The starting design is an 88-residue helical minibinder: NLMQEIYDLMAEFKALVKAETDPEKKAVLKEMLKNIRIALYILKVNMKEFEESNDDDGEDAKEKEESLKRQKEHVKDALEEAIAFARQ

Its target is a eumetazoan MOB kinase activator 3A-like protein: MSFVDFYNRINLIYGTISDVCTEASCPVMSGGPKYEYYWADGEKYKKPTALSAPMYISTLMDWVDHQVNDENIFPPNSDDPFPKNFLSIVKNILKRLFRVFVHVYIHHFEKIVSLGAEAHINQCYKHFYHFVTEFDLIEKRELNPLKDMTMQLCG

The binder's second helix lies across a hydrophobic patch that includes target Phe74, Phe82, Phe86, Leu87 and Phe135, while its third helix meets target Glu134 and Phe135. All structures and effects on binding are computed predictions, presumably reasonable guesses, rather than measurements.

## Arg37 and Ile38

Binder Arg37 hydrogen-bonds to the backbone of target Ser78 and Asp80, and Ile38 sits among the target's phenylalanines. What do Arg37→Tyr and Ile38→Met do?

The variant is predicted to bind far worse. Methionine keeps the aromatic neighbours and adds target Phe3, but tyrosine loses the backbone bonds, a plausible cause that this pair cannot isolate.

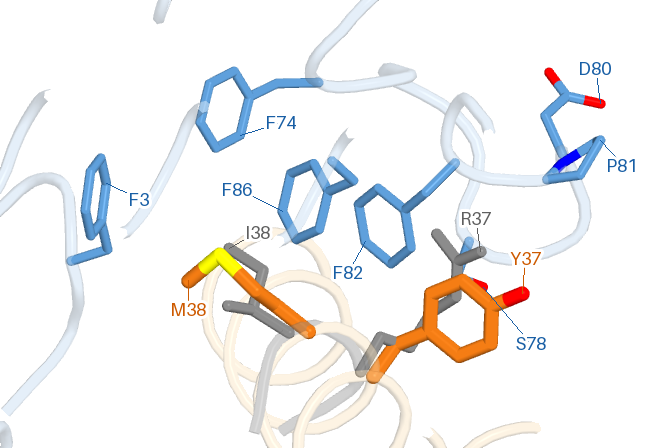
Arg37→Tyr and Ile38→Met, with old side chains gray, new ones orange, and target residues including Ser78, Asp80 and Phe82 blue. Throughout, dashed lines are the polar contacts of just the one model drawn; the description keeps to bonds found in a majority of the models.

## Lys14

On the first helix, Lys14 grazes target Ser78 and Asp79. Does Lys14→Ala matter?

Predicted binding hardly changes. Alanine has no lasting target contact, suggesting that the glancing touch contributes little here.

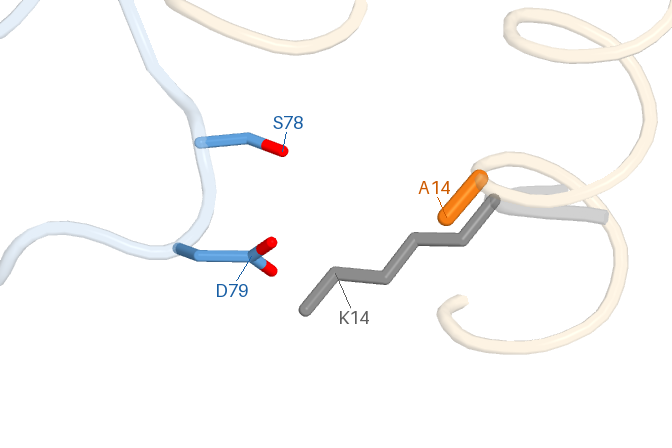
Lys14→Ala beside target Ser78 and Asp79.

## Asn46 and Glu49

On the second helix, Asn46 hydrogen-bonds to target Phe135's backbone and Glu49 brushes target Leu87. How do Asn46→Leu and Glu49→Ser fare?

Together they make predicted binding far worse. Leucine touches Phe135 but cannot supply the bond, and serine loses touch. Binder Ser67 and His74 also lose bonds to target Glu134, and these losses may outweigh new contacts elsewhere.

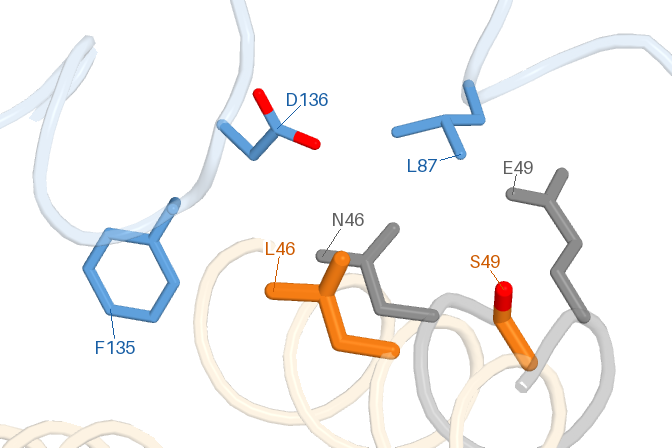
Asn46→Leu and Glu49→Ser with target Leu87, Phe135 and Asp136.

## Asn35 and Ile38

Binder Asn35 hydrogen-bonds to target Ser2, a turn from Ile38 and its aromatic partners. What follows from Asn35→Leu with Ile38→Leu?

This variant is predicted to bind far worse. It cannot be placed reliably on the target, so contacts offer no explanation.

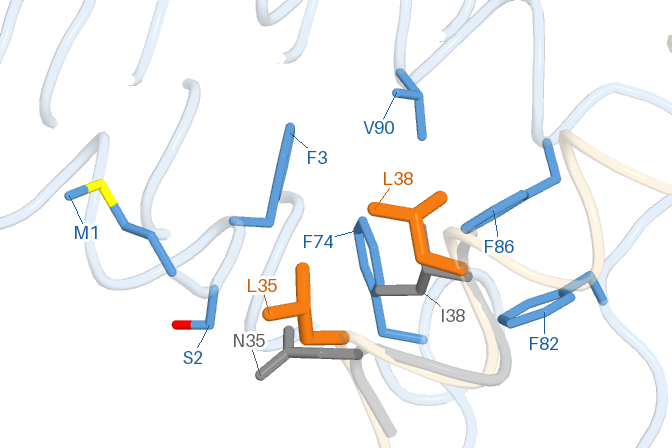
Asn35→Leu and Ile38→Leu with target Ser2, Phe74, Phe82 and Phe86.

## Arg37 and Gln71

Binder Arg37 holds the target's Ser78 loop, and third-helix Gln71 bonds to target Glu134's backbone. What about Arg37→Ile with Gln71→Asn?

Far worse binding is predicted, with no trustworthy placement. Disturbing both backbone anchors might be responsible.

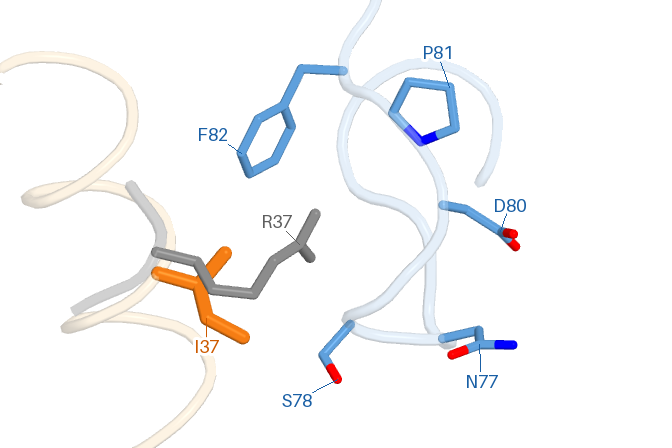
Arg37→Ile with target Ser78, Asp80 and Phe82.

## Ala39

Second-helix Ala39 rests against target Phe135. What does Ala39→Thr change?

The variant is predicted to bind better and replaces the starting design as the running best. Threonine touches the same ring; its extra bulk may fit more snugly, though no new partner explains the gain.

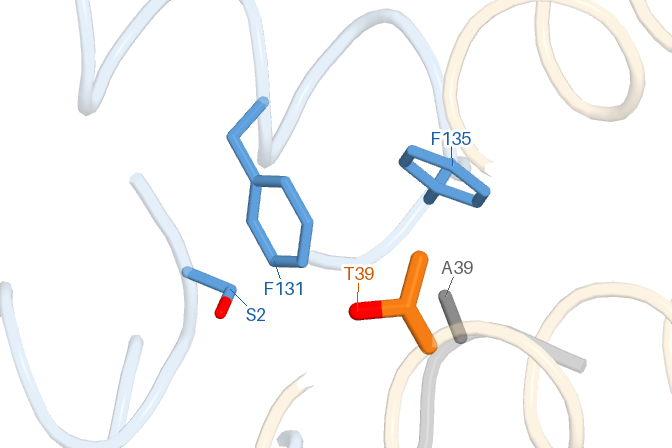
Ala39→Thr with target Ser2, Phe131 and Phe135.

## Ile38 and Ile42

Binder Ile38 now touches target Phe3, Phe74, Phe82 and Phe86, while Ile42 meets target Leu87, Phe135 and Leu137. How does the patch take Ile38→Trp and Ile42→Leu?

Predicted binding is far worse. Tryptophan trades target Phe74 for Phe131, leucine retains only Leu137, and binder Leu33 and Lys34 lose contacts. The large ring may displace the helix, although leucine's different branching could also contribute.

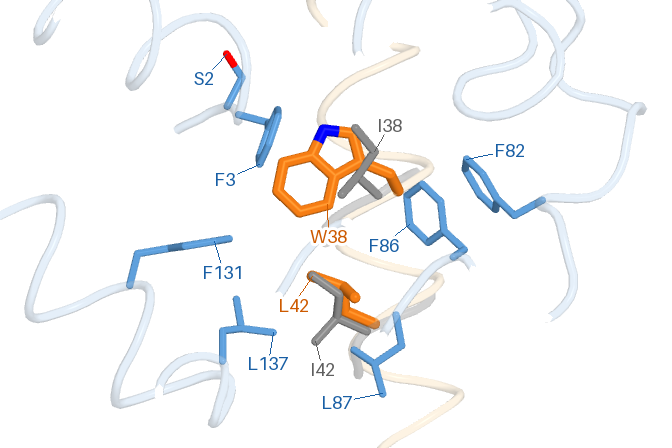
Ile38→Trp and Ile42→Leu with target Phe82, Phe86, Phe131 and Leu137.

## Lys34 and His74

Second-helix Lys34 lies against target Phe74. The binder's His74, on the third helix, bonds to target Glu134 and touches Phe135. What comes of Lys34→Leu and His74→Phe?

The pair is predicted to bind better, and both join Thr39 in the running best. Leucine reaches target Phe74 and Phe82, and the new ring meets target Phe131 and Phe135. Binder Ser67 also gains bonds to Glu134. Nonpolar side chains probably suit these aromatic surfaces, but neither mutation earns separate credit.

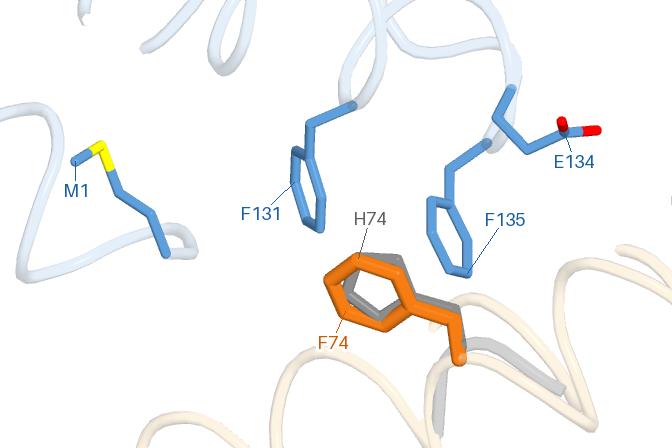
Binder His74→Phe with target Phe131, Glu134 and Phe135.

## Asn35 and Tyr41

Binder Asn35 now bonds to target Ser2 and Val4's backbone, while second-helix Tyr41 covers target Phe82, Phe86 and Leu87. Where do Asn35→Ala and Tyr41→Met lead?

They lead to worse predicted binding. Alanine only skims Ser2, and methionine misses Leu87. Either the lost hydrogen bonds or the reduced coverage could account for it.

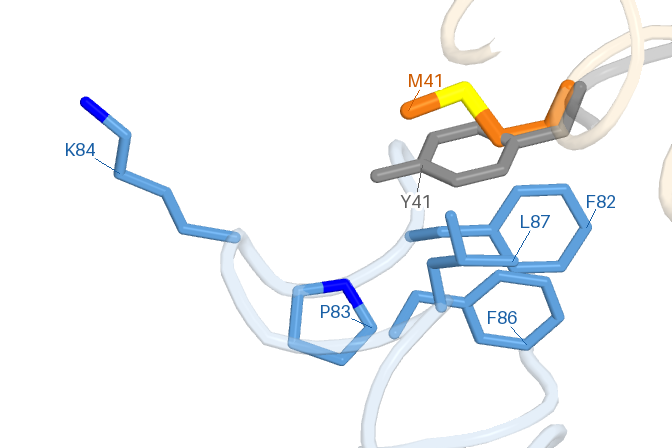
Tyr41→Met with target Phe82, Phe86 and Leu87.

## Asp55

Asp55 occupies a binder loop with no regular target partner. Does Asp55→Glu register?

Predicted binding stays level. Glutamate keeps the charge and likewise finds no partner, which probably explains why.

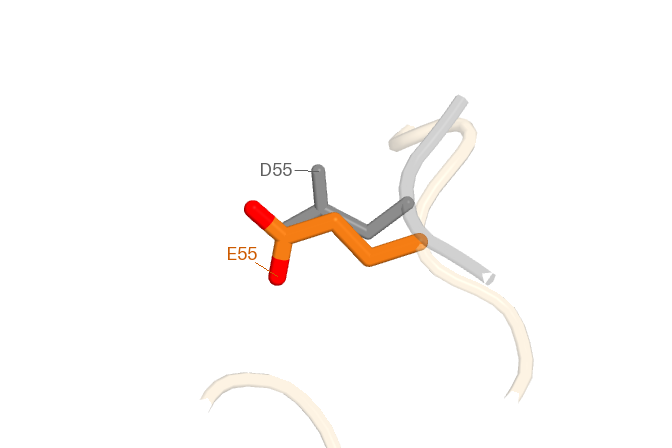
Asp55→Glu, with no target residue near enough to draw.

## Glu31

Second-helix Glu31 touches target Val4, close to the similarly negative Asp5. What is the effect of Glu31→Thr?

The variant is predicted to bind about as well, and Glu31 stays. Threonine removes the charge but scarcely reaches Val4, so reduced repulsion and reduced contact may cancel, or both may be minor.

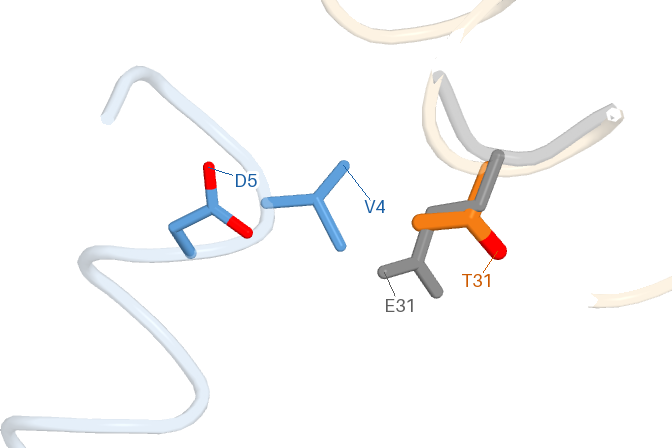
Glu31→Thr beside target Val4 and Asp5.

## Glu31 and Gln71

Binder Glu31 adjoins target Val4, and Gln71 lies against target Glu134 and Phe135. How do Glu31→Leu and Gln71→Arg compare with the running best?

Binding is predicted to be worse. Leucine keeps Val4 and arginine adds a salt bridge to Glu134, yet binder Asn46 and Ser67 lose their bonds to the target backbone. The longer arginine may unsettle that network.

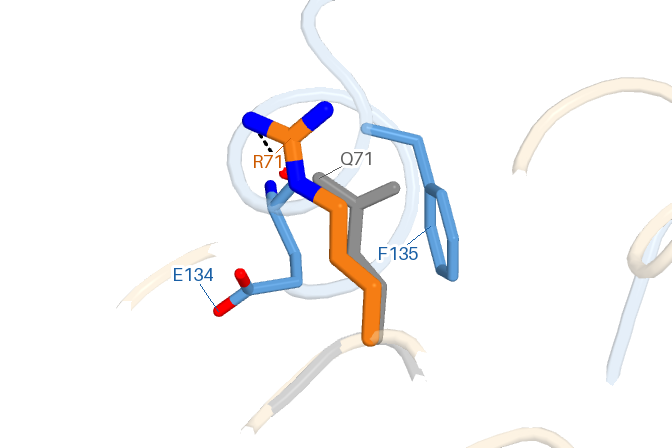
Gln71→Arg with target Glu134 and Phe135.

## Met10

First-helix Met10 makes no consistent target contact. Does Met10→Leu alter anything?

Predicted binding is essentially unchanged, presumably because leucine also stays off the interface. The running best keeps methionine.

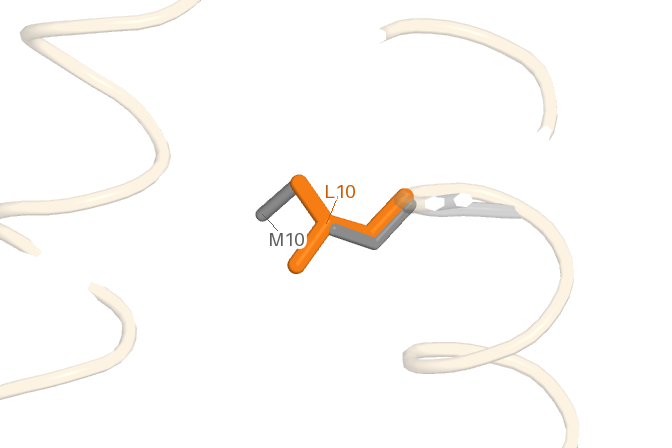
Met10→Leu, with no target residue close enough to show.

## Lys14 and Gln71

In the running best, Lys14 forms a salt bridge with target Asp79, and Gln71 still holds target Glu134. What happens with Lys14→Ala and Gln71→Asn?

This variant is predicted to bind worse. The salt bridge disappears, and asparagine keeps its backbone bond but no longer nestles against Glu134, where binder Ser67 and Arg70 also lose contacts. Either mutation could matter, since the earlier, neutral Lys14→Ala had no salt bridge to break.

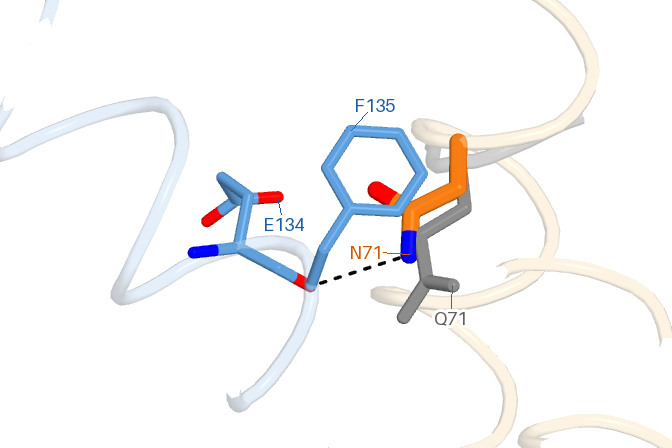
Gln71→Asn with target Glu134 and Phe135.

## Glu31 revisited

With binder Glu31 still beside target Val4 and Asp5, what does Glu31→Leu do alone?

Predicted binding is about the same, and the mutation is not kept. Leucine preserves the Val4 contact. This points to Gln71→Arg as the likely liability in their earlier pairing.

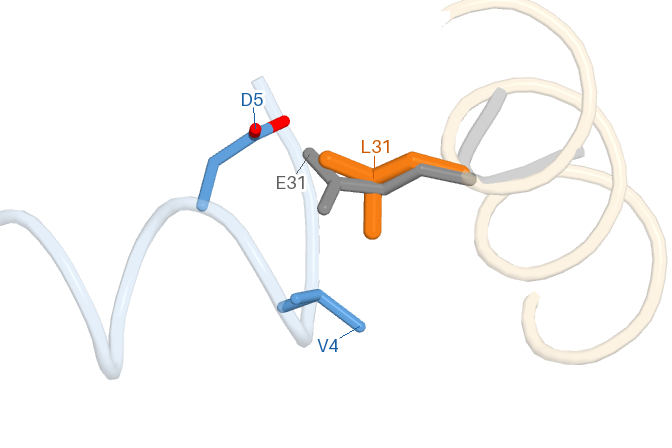
Glu31→Leu beside target Val4 and Asp5.

## What the predictions favor

The best design carries Lys34→Leu, Ala39→Thr and His74→Phe, and is predicted to bind far better than the start: NLMQEIYDLMAEFKALVKAETDPEKKAVLKEMLLNIRITLYILKVNMKEFEESNDDDGEDAKEKEESLKRQKEFVKDALEEAIAFARQ

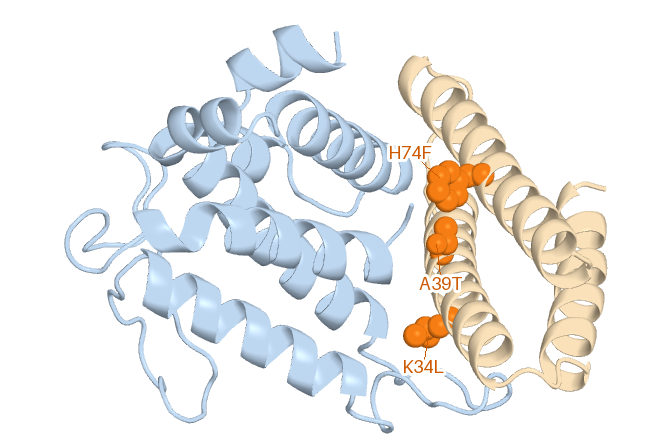
The final complex, with the target pale blue, the binder pale orange and the changed side chains as orange spheres.

The predictions favor a closely fitted hydrophobic face against the target's phenylalanines: binder Ile38, Tyr41 and Ile42 at the centre, threonine over alanine at 39, and leucine at 34 together with phenylalanine at 74. Around it, they favor side chains that hydrogen-bond to the target's backbone, namely binder Asn35, Arg37, Asn46 and Gln71. Binder positions 10, 31 and 55 tolerate the substitutions tried.

Although the evidence comes from paired mutations, the predictions argue against reshaping the central isoleucines, trading polar anchors for hydrophobic side chains, or lengthening or shortening Gln71, even when a new salt bridge results.